Researcher: The target is demethylmenaquinone methyltransferase from Corynebacterium kroppenstedtii.

Target sequence: MARATLEKKPREVARMFDAVGKKYDLTNTVLTGGIDTLWRKATRKRLDPKPGEKVVDLAAGTGVSTAELSKSGALVVGCDFSLGMLKAGRHRNVPLVAGDGLNLPFADNTFDAATISFGLRNFGDTAAGLREIARVVKPGGRLTVCEFSTPVIPVFSTIYTEYLMRALPTVAKIVSSDPESYVYLAESIRAWPDQETLARIIQSAGWKEVGWRNLTGGIVALHSATKPR

Starting minibinder: DEELVKEVREFLEEYFDPKRIKAMPGPLVIILDGEVYYLPVSPEDLASDDIDAVTSLILERYDEDGNFLGSVKLN

The predicted pose of the binder on its target:
Amino acid sequence: MARATLEKKPREVARMFDAVGKKYDLTNTVLTGGIDTLWRKATRKRLDPKPGEKVVDLAAGTGVSTAELSKSGALVVGCDFSLGMLKAGRHRNVPLVAGDGLNLPFADNTFDAATISFGLRNFGDTAAGLREIARVVKPGGRLTVCEFSTPVIPVFSTIYTEYLMRALPTVAKIVSSDPESYVYLAESIRAWPDQETLARIIQSAGWKEVGWRNLTGGIVALHSATKPR
Amino acid sequence: DEELVKEVREFLEEYFDPKRIKAMPGPLVIILDGEVYYLPVSPEDLASDDIDAVTSLILERYDEDGNFLGSVKLN
């Protein structure tokens, strides 16, 4: 049984996601009531890829967001540690690369922009991952990070918790996927820093102009940053 | 296939540094146009700083339904 620990070893995380593959996206949509589509749209709007820009989409999985981003005319490359996830996405006809987020195979200063959605919490060393992303991004280039975070309204946090607690057993039965994936999800979210703490980590990794926007009352936060010139 | 090798080389030159490819613990794996390429670097390739020396490509072939058809060494 493949289960990633909170120490977030990359191979353990990759094996977990290899086992759940295609069902992972369905489970997330049911769990969120479909709102994950809105989070992806907000991320794309903030990233604002332009025709001809080189963009790296990290933790790309099967390349759904990579393909969506490519519609802008940007030259988007998806990168993920799980070869199984990447192969499941080969039909999308976007460039995909197998790589370790802590030691990316890309050259220095290659991309105009980087984005990572719902993957950074799985890196074994968050700051090291953010430094590695900074390495492959051009000076003056930009970053967006979309991740689960800390709800900012107490009533909304209570409602979200009640929804998850009531819906989670039903969701697990519906998808018949690896139950350990849901335990890992909950534990990784609880261990993840709040919005301001993550912003300080991004800044400590060498990024400037770090800010964030709360989505869905802070259940998700969208951070943005710029690599110094 | 010379056309496929050319496309892979152009992609490598655009995004990658040969020194970093050589430092990887295993082959670089890329997916272009639905085809899976492995760049297994031989000992001779690892001794070179030139991306052209990283030419041992293994293509994994799939049919339109996604069934694995086998591996082919390109060069």

Every structure and binding outcome we discuss is a computational prediction, not a measurement.

How do the binder changes Y15F, D33G and P40Y rate: helpful, harmful or neutral?

Modeller: Helpful, by prediction, so this variant becomes the parent. In the first helix, F15 keeps tyrosine's contacts with target K54, V77, T110 and F111 and adds L75. Dropping the hydroxyl may suit this largely nonpolar patch, though the three changes aren't separated.

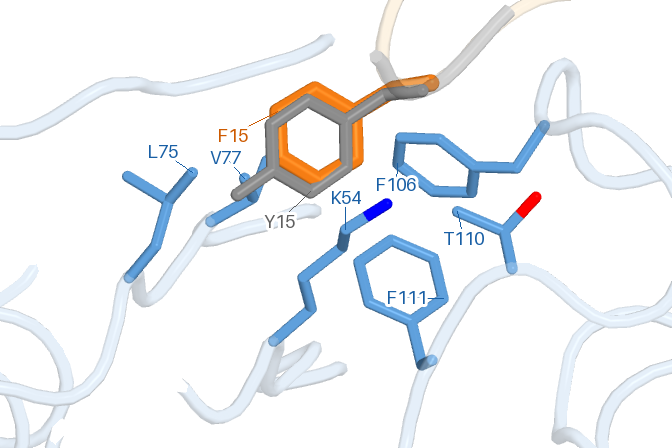
Y15F beside target K54, L75, V77 and F111, with the old side chain gray, the new orange and target residues blue. Here and below, any dashes link polar atoms that lie close in one sampled model; the text follows the consensus of the predictions, so the two can differ.

Researcher: What is the expected outcome of I21V, A53G and E60L?

Modeller: Probably diminished binding, so the parent stays. L60, in the third strand, only grazes target A2 and E7, and the other two make no lasting contact. The cause is unclear.

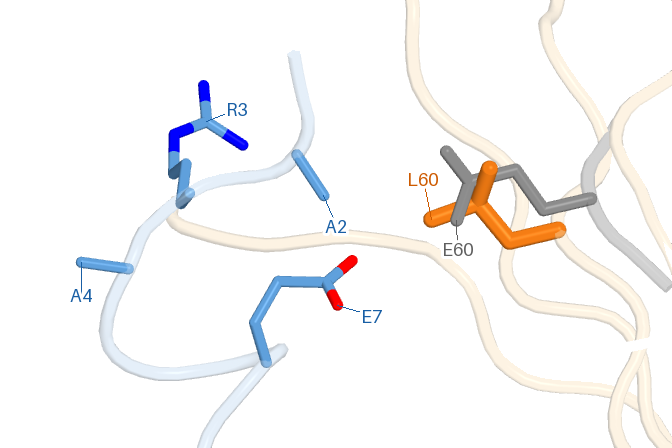
E60L with target A2 and E7.

Researcher: Would one anticipate weaker binding with V29T, I58T and Y62K?

Modeller: No, comparable binding is anticipated, and the parent stands. Like valine, T29 in the first strand rests against target L83 and bonds to A98 backbone to backbone. Threonine's similar branched shape may explain the tolerance.

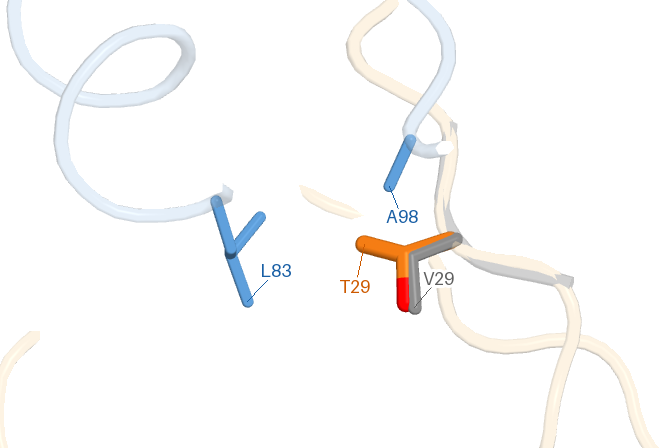
V29T with target L83 and A98.

Researcher: Is binding lost with P27L, E60Y and F68D?

Modeller: Yes, predicted binding declines sharply, and none is kept. Loop residue L27 reaches target P10, while binder D17 leaves target A107. Losing a rigid proline or a bulky phenylalanine might disturb the binder's shape.

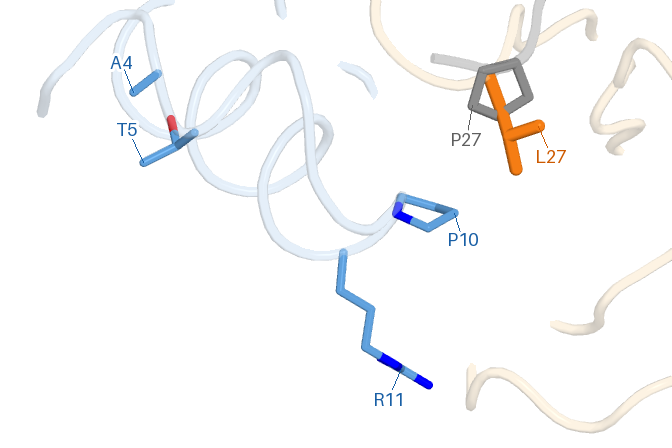
P27L with target P10 and R11.

Researcher: What's the likely effect of R20Y?

Modeller: Likely a slight gain, making this the parent. In the second helix, R20 forms a salt bridge with target E132 but sits near the positive R135. Y20 lies against target P105, A107, D108 and R135 and hydrogen-bonds to D108, plausibly adding packing while relieving repulsion.

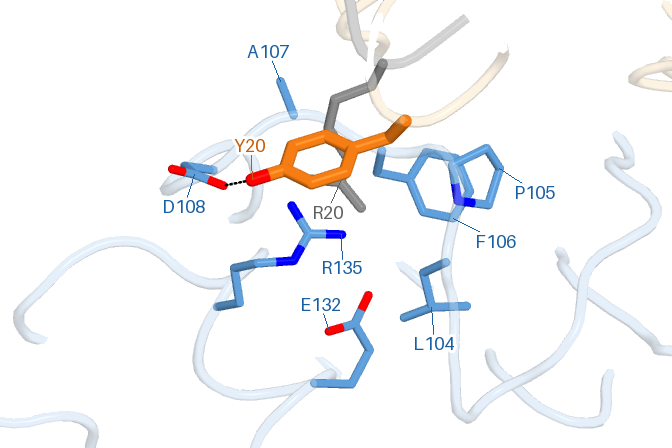
R20Y with target P105, D108, E132 and R135.

Researcher: Does F15W help, hurt or neither?

Modeller: Neither, in the prediction, so F15 stays. Tryptophan meets the same target residues, K54, L75, V77 and F111. The patch seems to accept a larger ring without rewarding it.

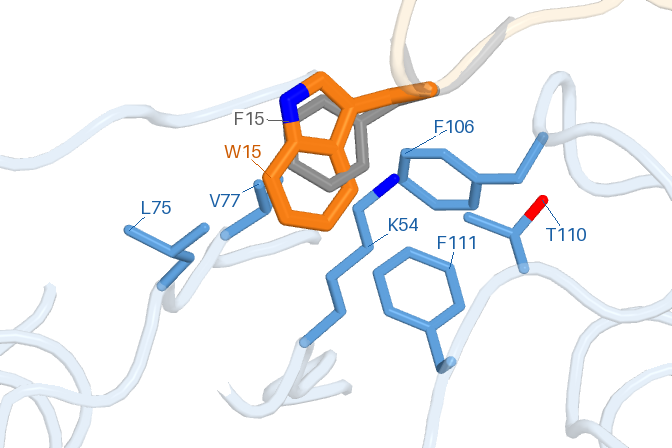
F15W with target K54, L75, V77 and F111.

Researcher: What outcome is expected from F15Y, I58T and Y62K?

Modeller: Probably unchanged binding, leaving the parent in place. Y15 trades target L75 for T110, while binder T58 and K62 give up target L6 and P10. Tyrosine's acceptable return cautions against crediting the earlier gain to Y15F alone.

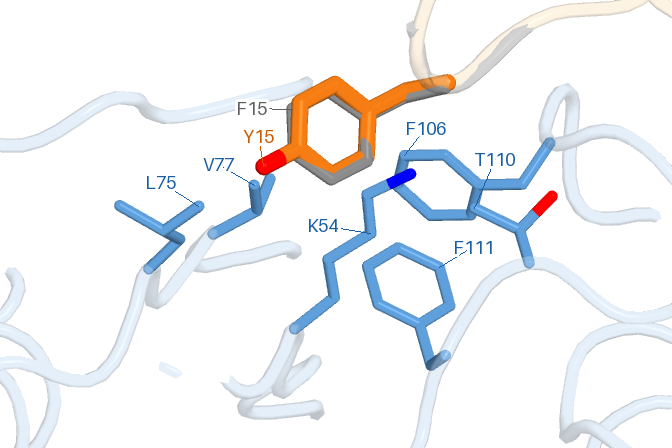
F15Y with target L75, V77 and T110.

Researcher: Should V36Q, V41H and D65V bind less well than the parent?

Modeller: Yes, much weaker binding is anticipated, so they're dropped. In the second strand, V36 leans on target K87, which Q36 only brushes. The binder shifts, and its Y20 loses target A107 and D108. Polar glutamine may suit lysine's hydrocarbon stem poorly, but it isn't tested alone.

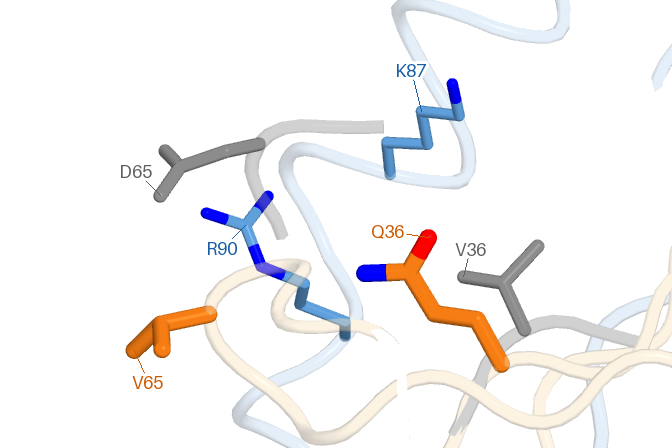
V36Q and D65V with target K87 and R90.

Researcher: Do D1H, Y20R and L74F cost binding?

Modeller: Yes, modelled binding declines, and the parent remains. R20 regains the salt bridge to target E132 but loses the D108 hydrogen bond and brings its charge near R135. The binder moves, and the backbone hydrogen bond from its G34 to target R90 breaks.

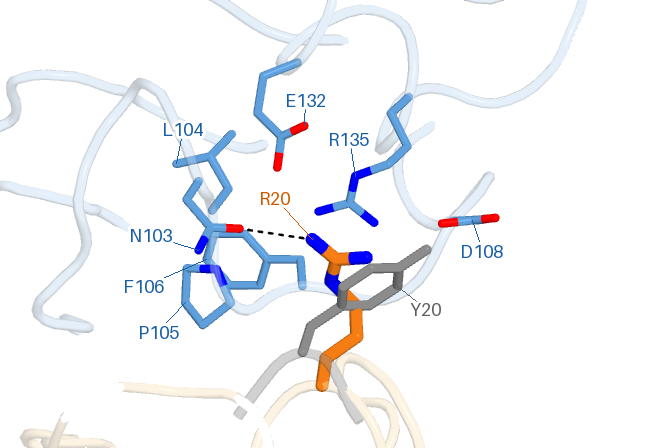
Y20R with target D108, E132 and R135.

Researcher: What's the likely effect of V5I, Y20R and I21V?

Modeller: Likely a loss, so nothing carries forward. R20 again sits by target E132 and R135, the pose changes, and binder G34 releases target R90. Neither I5 nor V21 holds a target contact.

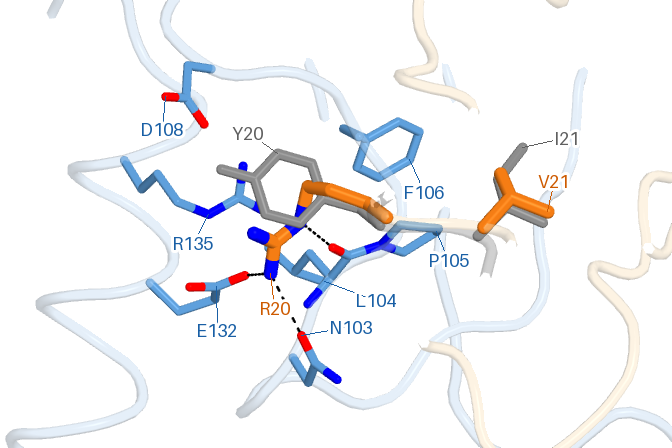
Y20R and I21V with target P105, E132 and R135.

Researcher: How would you rate F15L, A23E and D65Q?

Modeller: They hurt, as computed, so the parent stays. L15 still touches target K54, L75 and F111 and picks up T110, but no longer reaches V77. The other two positions have no stable target contact. Leucine may fill the patch less well than a ring, though its effect isn't isolated.

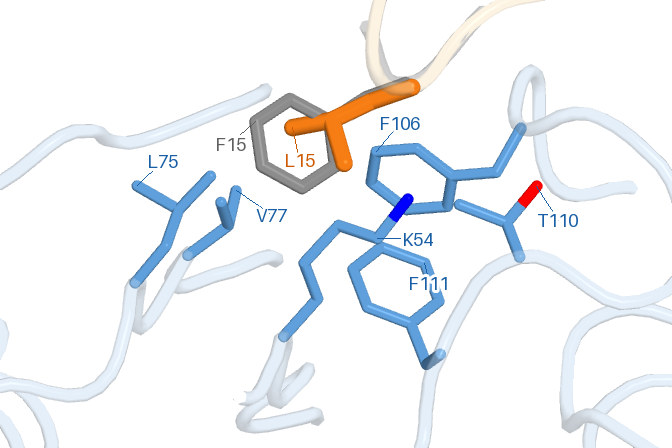
F15L with target K54, L75, V77 and F111.

Researcher: What is the expected binding outcome of D65Y?

Modeller: Probably unchanged binding, and it isn't adopted. This loop position gains a backbone hydrogen bond to target R11, while binder F15 loses target L75. An added contact need not mean a net benefit.

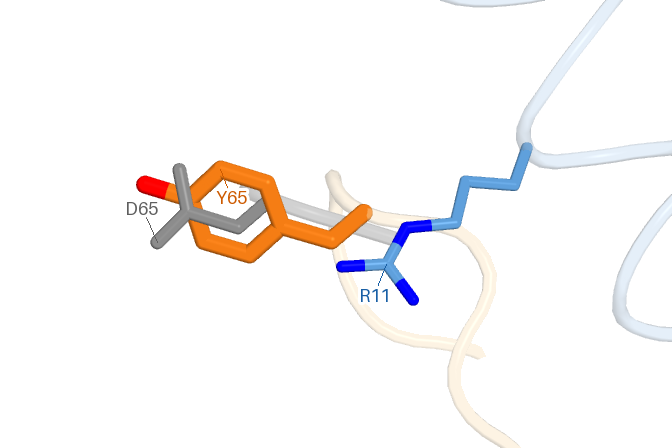
D65Y with target R11.

Researcher: Would one anticipate D1H, Y20R and I58T binding less well than the parent?

Modeller: Yes, weaker binding is anticipated, and the variant is set aside. R20 exchanges tyrosine's contacts with target P105, A107 and D108 for bonds to N103 and E132. Binder T58 leaves target L6, and binder G34 again loses its bond to target R90.

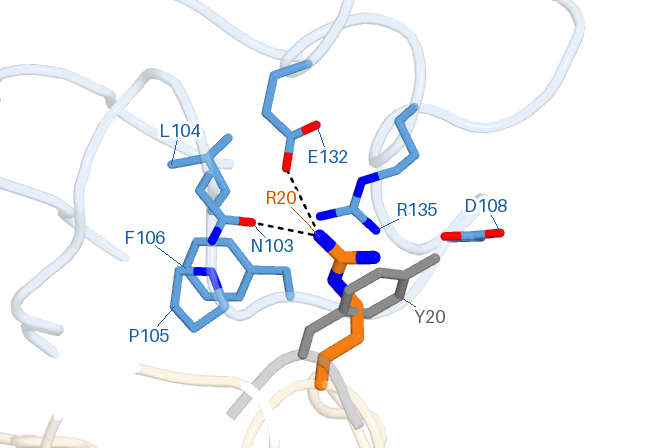
Y20R with target N103, D108, E132 and R135.

Researcher: Is binding lost with Y20R, I21V and R61L?

Modeller: No, a gain is predicted, and this becomes the parent. Here R20 rests on target P105 and R135 without bridging to E132. Binder D17 gains a backbone bond to target P105, binder F15 reaches target F106, and binder I31 settles against target L96. Unlike in the other Y20R variants, G34 keeps its bond to target R90.

Y20R and I21V fare worse alongside V5I, which points to R61L. But L61, in the third strand, makes no lasting target contact, so any effect is presumably indirect.

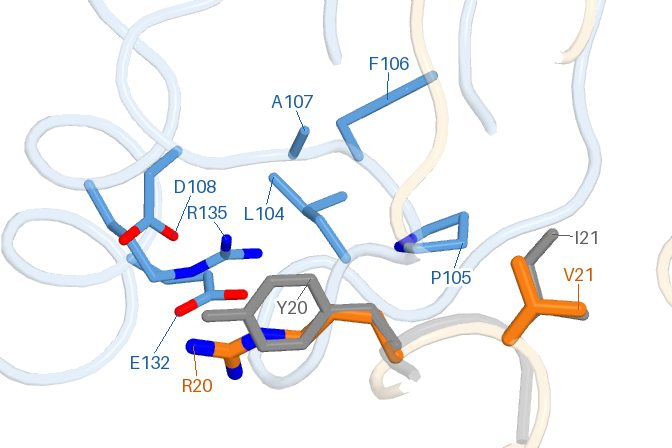
Y20R and I21V with target P105, F106 and R135.

Researcher: What's the likely effect of E14A, I30Y and V36I?

Modeller: Likely a large loss, so the parent stands. A14, in the first helix, forfeits the salt bridge to target K54. In the first strand, I30 sits against target V97, which the bulkier tyrosine only skims. Binder I36 keeps target K87 and adds R90. The lost charge pair and looser packing are both plausible causes.

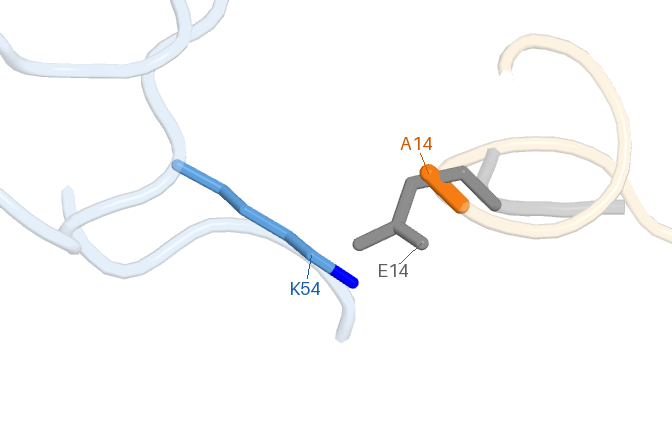
E14A with target K54.

Researcher: Which design comes out best overall?

Modeller: The current parent, predicted to bind far better than the start, with an interface modelled confidently. It carries Y15F, I21V, D33G, P40Y and R61L, with position 20 back to arginine.

Final sequence: DEELVKEVREFLEEFFDPKRVKAMPGPLVIILGGEVYYLYVSPEDLASDDIDAVTSLILELYDEDGNFLGSVKLN

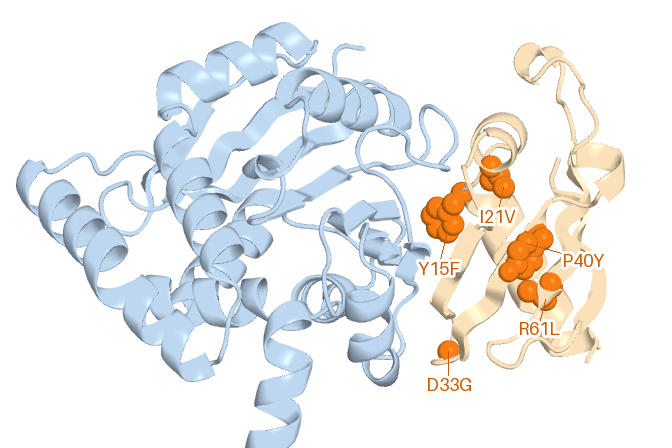
The final complex, with the target pale blue, the binder pale orange and side chains that differ from the start as orange spheres.

Researcher: What does this target want from a binder?

Modeller: The predictions favor nonpolar packing backed by backbone hydrogen bonds. Binder position 15 suits an aromatic ring against target V77 and F111, with phenylalanine, tyrosine and tryptophan faring similarly. Binder F11, F16, L28 and I30 cover the surface around target P95, V97 and P105, while binder positions 29 and 31 pair their backbones with target A98 and L96. Position 29 accepts valine or threonine.

The favored designs also keep acidic E14 facing target K54, nonpolar V36 against target K87, and G34 bonded to target R90. Position 20 depends on context: tyrosine is slightly preferred as a lone change, yet the best design has arginine.

The predictions argue against leucine at 15, alanine at 14, tyrosine at 30, glutamine at 36, and replacing binder P27 or F68, although each of those warnings comes from a variant with several changes.